Engineer: The target is Enhancer of rudimentary homolog.

Target sequence: MSHTILLVQFSDRKDSRTYIDYESLPLALDGVCQLYEQALKATNPQLKNITYDVNDLFSYIDSLRDMCALVQDRQSNCYIPRDKQWIKDQAFKHLKKQAHV

Starting binder sequence: QKPLEEIQIIEIKDRILVIIELDTGLAEIIIVPKEQFKSETFQKLKKYANEYDSYVEKYNKTKSPEDKKKAKDFLEKNKDEILKLAEEIKKEQ

Predicted complex (target, then binder):
């Protein structure tokens, strides 16, 4: 399991930067989806159930001023920075696995 | 060529993330708990990071090659002390 840190800057303001750490990459990918879901709830507070397609998630990621995943390399104990495109690719694979039936 | 080495500090209520990007493309990560916020070591590191941020902000406004060079020169001049402070913080954890 690779400790993964999700870095997000929501707007051009430096004080909109935050991070969330996760015990694994799959949990961090759940976290990416949850960020979008929380944004949807913020604009639609009456929603009980959140549904969206993957293209909506990708558009949300693109709307962020910055997003980066720092994925721990177990051998070096350093972190490998992964950009938005990599995160989108991983999120797509992750969501595909969850929908596989 | 290789990108400018960077230092970032992200502060949230109960902890601080320090990110030191290396010229290898890898990052060193330090999570600083609030018990260490007032430590002399962390305050020195934070001061370096804030000063670096001010150079970067200047470059982002002007896009001047001179301002980019000032940001790089500041980081290169202070790199050894920054890495020393980072290592000291890790030992305190």
């Amino acid at each position: 399991m690779s400790h993964t840190i999700l870095l997000v800057q929501f707007s051009d303001r430096k004080d909109s930067r935050t991070y969330i750490d996760y015990e694994s990459l799959p949990l961090a990918l759940d976290g990416v989806c949850q960020l979008y879901e929380q944004a949807l709830k913020a604009t639609n507070p009456q929603l009980k159930n959140i549904t969206y397609d993957v293209n909506d998630l990708f558009s949300y990621i693109d709307s962020l001023r910055d997003m980066c995943a720092l994925v721990q390399d177990r051998q070096s104990n350093c972190y490998i920075p992964r950009d938005k495109q990599w995160i989108k690719d991983q999120a797509f694979k992750h969501l595909k696995k969850q929908a596989h039936v | 060529q290789k990108p400018l080495e960077e230092i970032q500090i992200i502060e949230i209520k109960d902890r601080i993330l320090v990110i030191i990007e290396l010229d290898t493309g890898l990052a060193e990560i330090i999570i600083v708990p609030k018990e260490q916020f007032k430590s002399e070591t962390f305050q020195k590191l934070k001061k370096y990071a804030n000063e670096y941020d001010s150079y970067v902000e200047k470059y982002n406004k002007t896009k001047s090659p001179e301002d980019k060079k000032k940001a790089k020169d500041f980081l290169e001049k202070n790199k050894d002390e920054i890495l020393k402070l980072a290592e000291e913080i890790k030992k305190e954890q």

All the structures and binding outcomes we discuss are computed, not measured.

The first mutant is A27T, in the binder's third strand. How does it fare?

Analyst: The modelled interaction gets weaker. Binder A27 lies against target Y79, and their backbones share a hydrogen bond. With threonine, the binder has no reliably predicted placement. A branched side chain may crowd this close pairing. The starting design remains the parent sequence, the one we compare against.

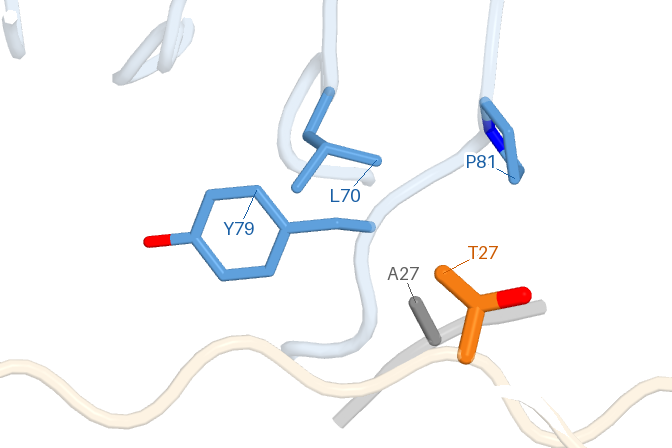
A27T laid onto the earlier design's pose, with the old side chain gray, the new one orange, and target L70, Y79 and P81 blue. These views use one predicted model apiece and draw its polar contacts as dashes; some don't hold up in repeat predictions, and the text doesn't count them.

Engineer: What about I9V, in the first strand?

Analyst: It is expected to hurt, so I9 stays. The isoleucine only grazes target R17, yet removing a methyl group leaves the binding arrangement uncertain. So faint a contact doesn't explain the loss.

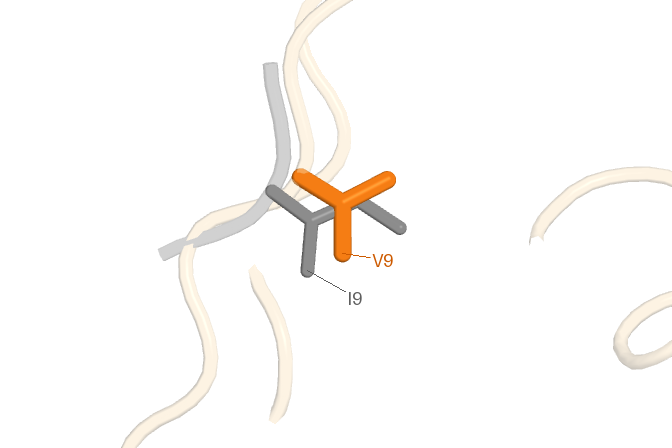
The I9V swap, with no target residue near enough to draw.

Engineer: And L26V, in the third strand?

Analyst: The predicted effect is negative. Binder L26 rests against target C78 and I80, while the mutant has no dependable docking position. Valine is shorter and may fail to reach that hydrophobic patch. We keep leucine.

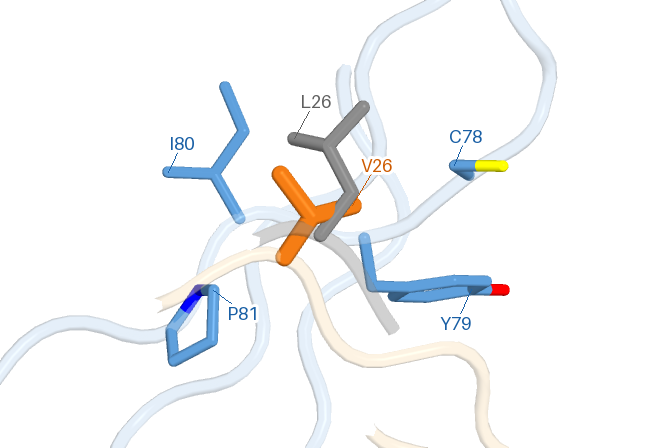
L26V laid onto the earlier design's pose, with target C78, Y79, I80 and P81.

Engineer: What does I29A do, further along that strand?

Analyst: The modelled interaction gets much stronger. Binder I29 touches target I5, L70 and Y79. Alanine keeps only the Y79 contact, but binder I31 now meets target D21. Possibly the bulky isoleucine holds the surfaces apart, and a methyl group lets the strand settle. I29A enters the parent sequence.

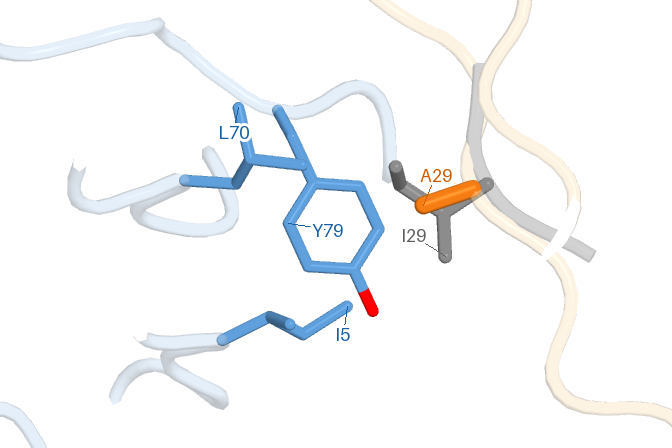
I29A beside target I5, L70 and Y79.

Engineer: How does I10V, in the first strand, compare with that?

Analyst: It is expected to hurt badly, and we retain I10. That isoleucine spans target R17, T18 and Y19, and with valine the complex cannot be modelled with confidence. Both side chains are branched and nonpolar, so the extra reach of isoleucine probably matters.

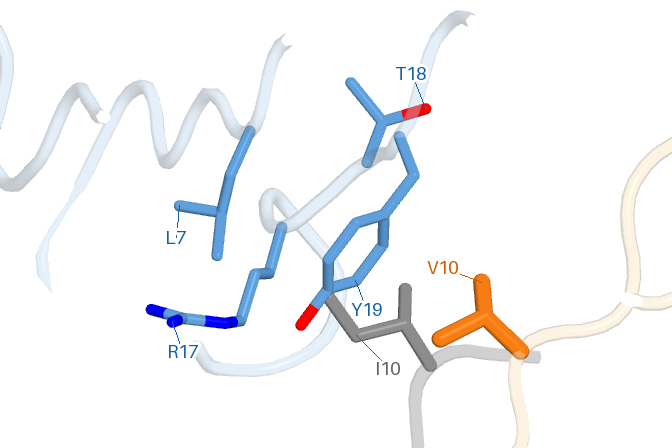
I10V with target L7, R17, T18 and Y19.

Engineer: What happens with R15H, in the second strand?

Analyst: The predicted effect is strongly negative. Binder R15 forms a salt bridge with target D21, whereas histidine finds no lasting contact. Binder Q8 also loses its hydrogen bond to target R17, and binder I12 its contact with target T18. Histidine is shorter and mostly uncharged, but those other losses suggest a disturbance beyond the salt bridge. Arginine stays.

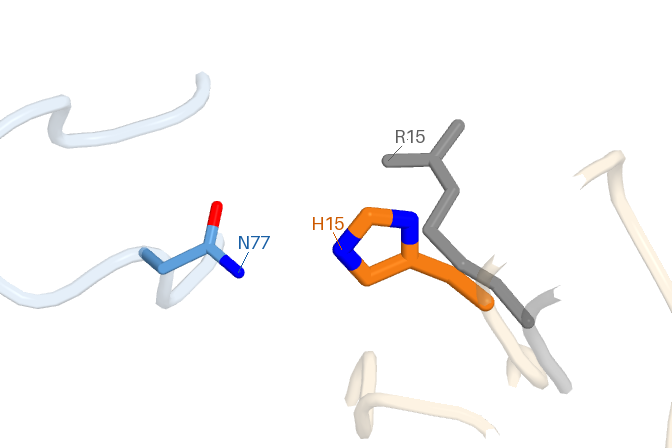
R15H with the old binder laid onto the new pose, showing target N77.

Engineer: And A29Q, in the third strand?

Analyst: The modelled interaction becomes far weaker. Binder A29 sits against target Y79, and glutamine leaves the binder's placement in doubt. Alanine has now outperformed both a larger nonpolar residue and a larger polar one, which suggests that space is tight. The parent sequence keeps A29.

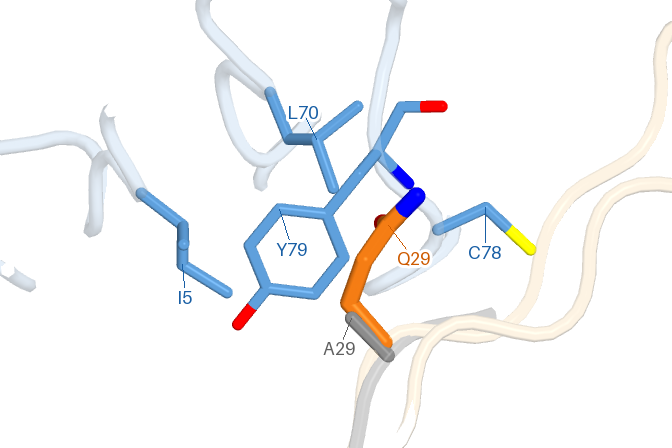
A29Q laid onto the earlier design's pose, with target I5, L70, C78 and Y79.

Engineer: What comes of E21Y, in the binder's second strand?

Analyst: This swap is expected to help. The glutamate has no consistent partner on the target, while tyrosine lies against target P81. Aromatic rings often sit well on proline, and that gain may outweigh what goes missing: the hydrogen bond from binder Q8 to target R17 and the contact of binder I12 with target T18. We carry E21Y forward.

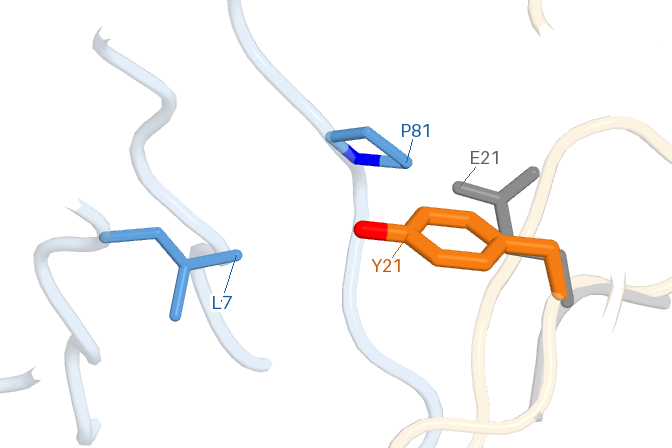
E21Y near target L7 and P81.

Engineer: How about I12Q, in the loop between the first two strands?

Analyst: Its predicted effect is positive. Binder I12 offers target Y19 only a nonpolar surface. Glutamine preserves that contact and adds hydrogen bonds to target T18 and Y19, including the Y19 backbone. Binder R15 gains a hydrogen bond to target Y19 as well. An amide can both donate and accept hydrogen bonds, which likely suits this stretch of target strand. I12Q joins the parent sequence.

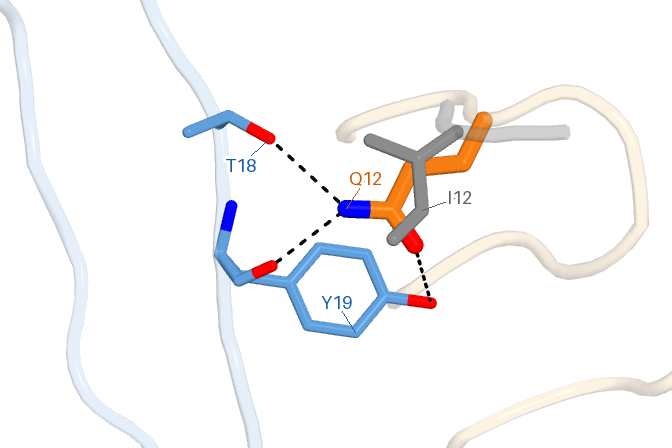
I12Q alongside target T18 and Y19.

Engineer: What does L26F do in the third strand?

Analyst: Predicted binding is about the same, so L26 stays. Phenylalanine covers target C78 and I80, just as leucine does. Taken with the valine mutant, this suggests that the position needs enough hydrophobic reach, with no reward for further bulk.

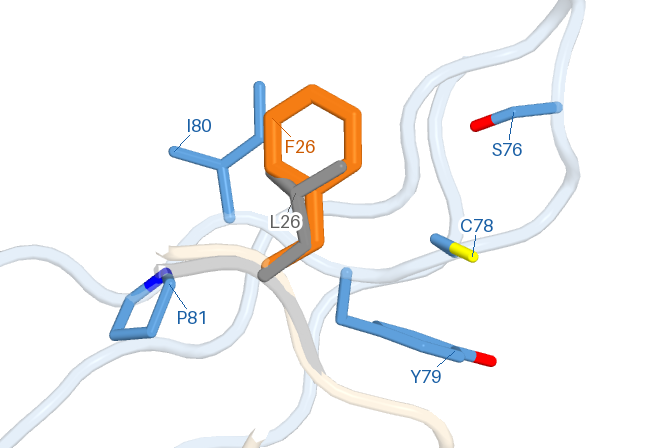
L26F with target S76, C78, Y79, I80 and P81.

Engineer: And R15L, in the second strand?

Analyst: The modelled interaction weakens. In the parent sequence, R15 leans on target Y19, hydrogen bonds to it, and pairs with the charge of target D21. Leucine merely brushes Y19. Its side chain can make neither polar interaction and apparently offers nothing to compensate. We keep R15.

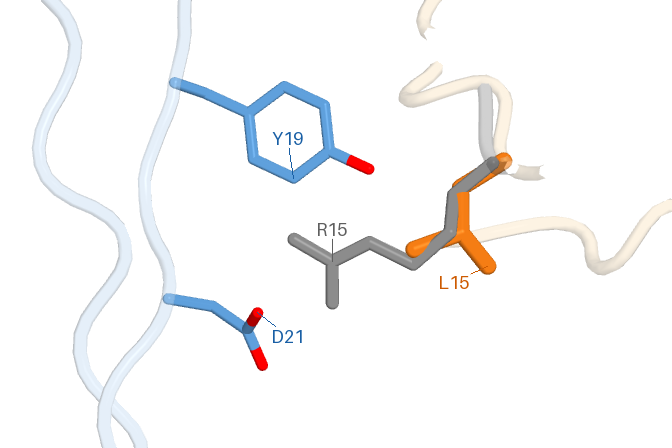
R15L beside target Y19 and D21.

Engineer: What about R15Y at the same position?

Analyst: The predicted effect is roughly neutral. Tyrosine also gives up the salt bridge and hydrogen bond for a glancing touch on target Y19, and binder I10 loses contact with target R17. The contacts don't explain why it is tolerated when leucine and histidine are not, but the salt bridge appears not to be indispensable. With no gain, R15 remains.

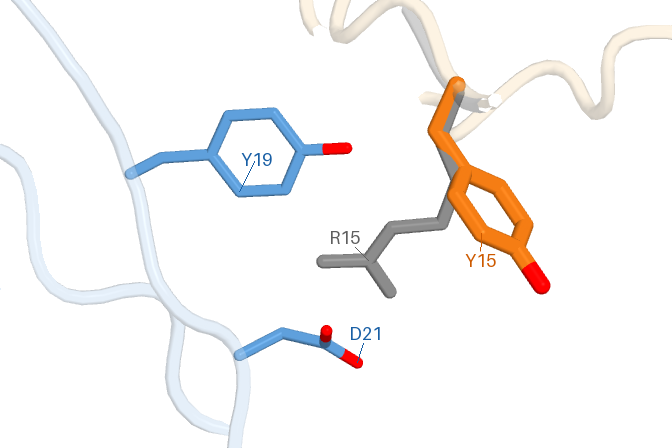
R15Y beside target Y19 and D21.

Engineer: How does I9L fare, in the first strand?

Analyst: The modelled interaction gets stronger, and I9L goes into the parent sequence. Binder I9 has no persistent target contact at this stage, and leucine only skims target R17, too little to account for the gain. Its shape might help position the strand from within the binder, though that is conjecture.

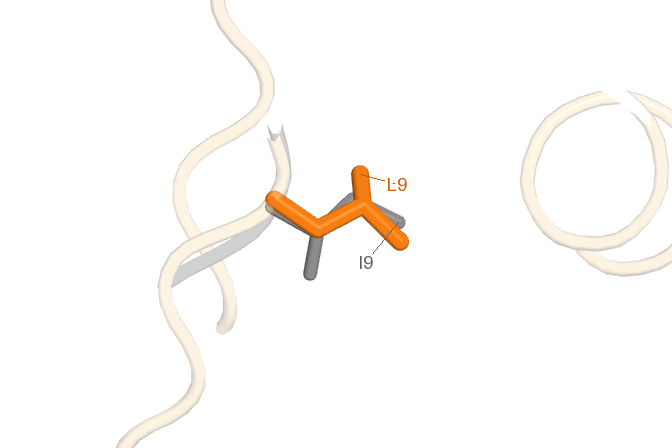
The I9L swap, with no target residue close enough to show.

Engineer: And L9F, at that same spot?

Analyst: That is expected to hurt. Phenylalanine touches target R17 as lightly as leucine does, but binder Q8 loses its hydrogen bond to R17, which is present again in the parent sequence. The salt bridge from binder E57 to target K14 also disappears. Leucine beats the larger ring and the equally sized isoleucine, which itself beat valine, so shape may matter as well as size. L9 stays.

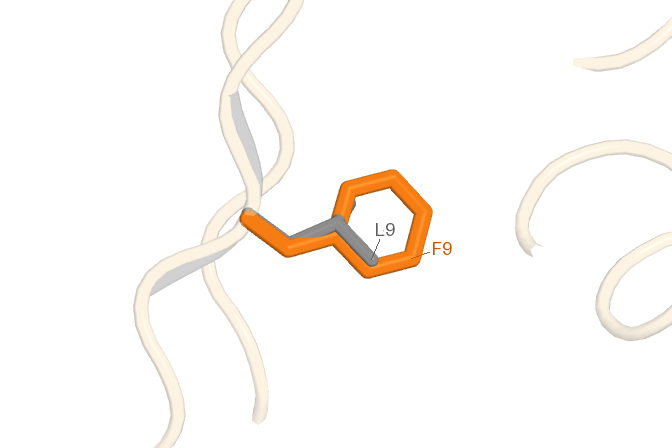
The L9F swap, with no target residue within drawing range.

Engineer: What is the result for I19V, in the binder's second strand?

Analyst: The modelled interaction hardly changes. Binder I19 contacts target L7 and L70, while valine reaches only L70, and the hydrogen bond from binder Q8 to target R17 drops out. The remaining hydrophobic contact may be sufficient. The parent sequence keeps I19.

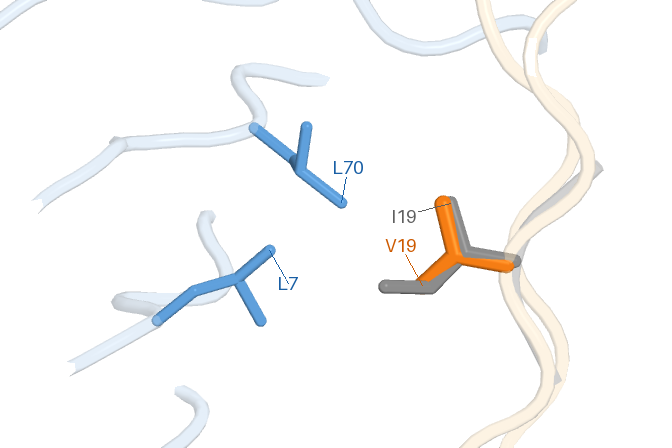
I19V next to target L7 and L70.

Engineer: What about Q8W, in the first strand?

Analyst: It is expected to make little difference, so Q8 stays. Glutamine hydrogen bonds to target R17, whereas tryptophan lies against it. Binder E5 gains salt bridges to target K14 and R17, while binder I10 loses its contact with R17. The gains and losses plausibly cancel.

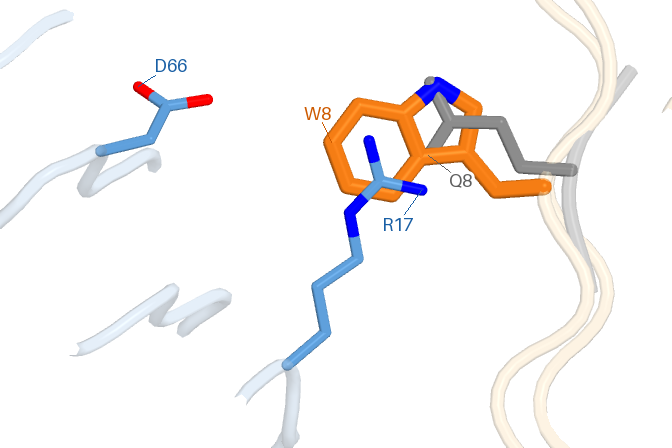
Q8W with target R17 and D66.

Engineer: And E28V, in the third strand?

Analyst: The predicted effect is close to neutral. Glutamate and valine both make only marginal contact with target C78, so this side chain probably contributes little to the interface. Binder E57 loses its salt bridge to target K14 without an evident net cost. We retain E28.

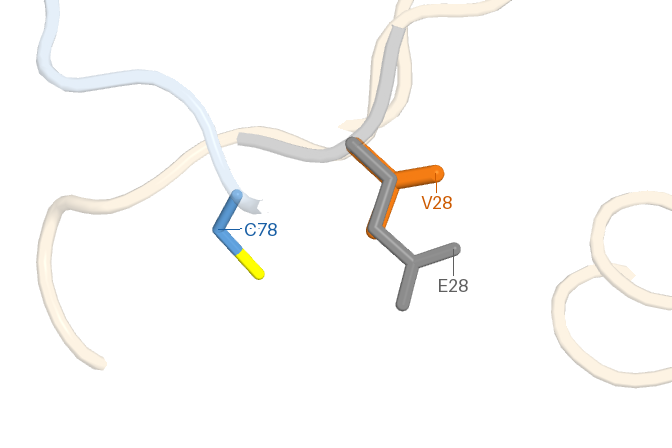
E28V near target C78.

Engineer: Which design comes out best overall?

Analyst: The one carrying I29A, E21Y, I12Q and I9L. Its modelled interaction is far stronger than that of the starting binder, and its interface is predicted with confidence.

Final binder sequence: QKPLEEIQLIEQKDRILVIIYLDTGLAEAIIVPKEQFKSETFQKLKKYANEYDSYVEKYNKTKSPEDKKKAKDFLEKNKDEILKLAEEIKKEQ

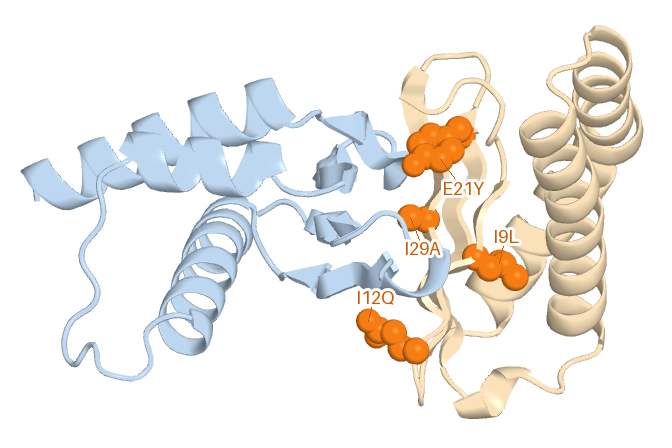
The whole final complex, with the target pale blue, the binder pale orange, and side chains that differ from the start as orange spheres.

Engineer: What does this target want from a binder?

Analyst: The predictions favor a closely fitted, mostly hydrophobic sheet. Binder I10 lies across target R17, T18 and Y19, and binder L26 covers target C78 and I80, where phenylalanine also serves. Alanine is preferred at binder positions 27 and 29, beside target Y79, with A27 supplying the backbone hydrogen bond. Tyrosine at binder position 21 extends the surface to target P81. Binder I19 meets target L7 and L70 and tolerates shortening to valine.

Polar groups are favored around target T18, Y19 and D21: glutamine at binder position 12 for hydrogen bonding, and arginine at 15, although tyrosine does about as well there. Binder position 8 can meet target R17 with either glutamine or tryptophan, and position 9 does best with leucine despite scarcely reaching the target.

The final model also has binder L17 against target I5 and Y19, binder I31 against target Y19 and D21, and salt bridges from D53 and E57 in the binder's first helix to target K14. No swap tests those positions directly.

The predictions argue against shortening binder position 10 or 26 to valine, putting threonine at 27, or filling 29 with a bulky residue. They also disfavor histidine or leucine at 15, and valine or phenylalanine at 9. Overall, they favor enough reach over the target's hydrophobic patches and small side chains where the binder's strand runs close to target Y79.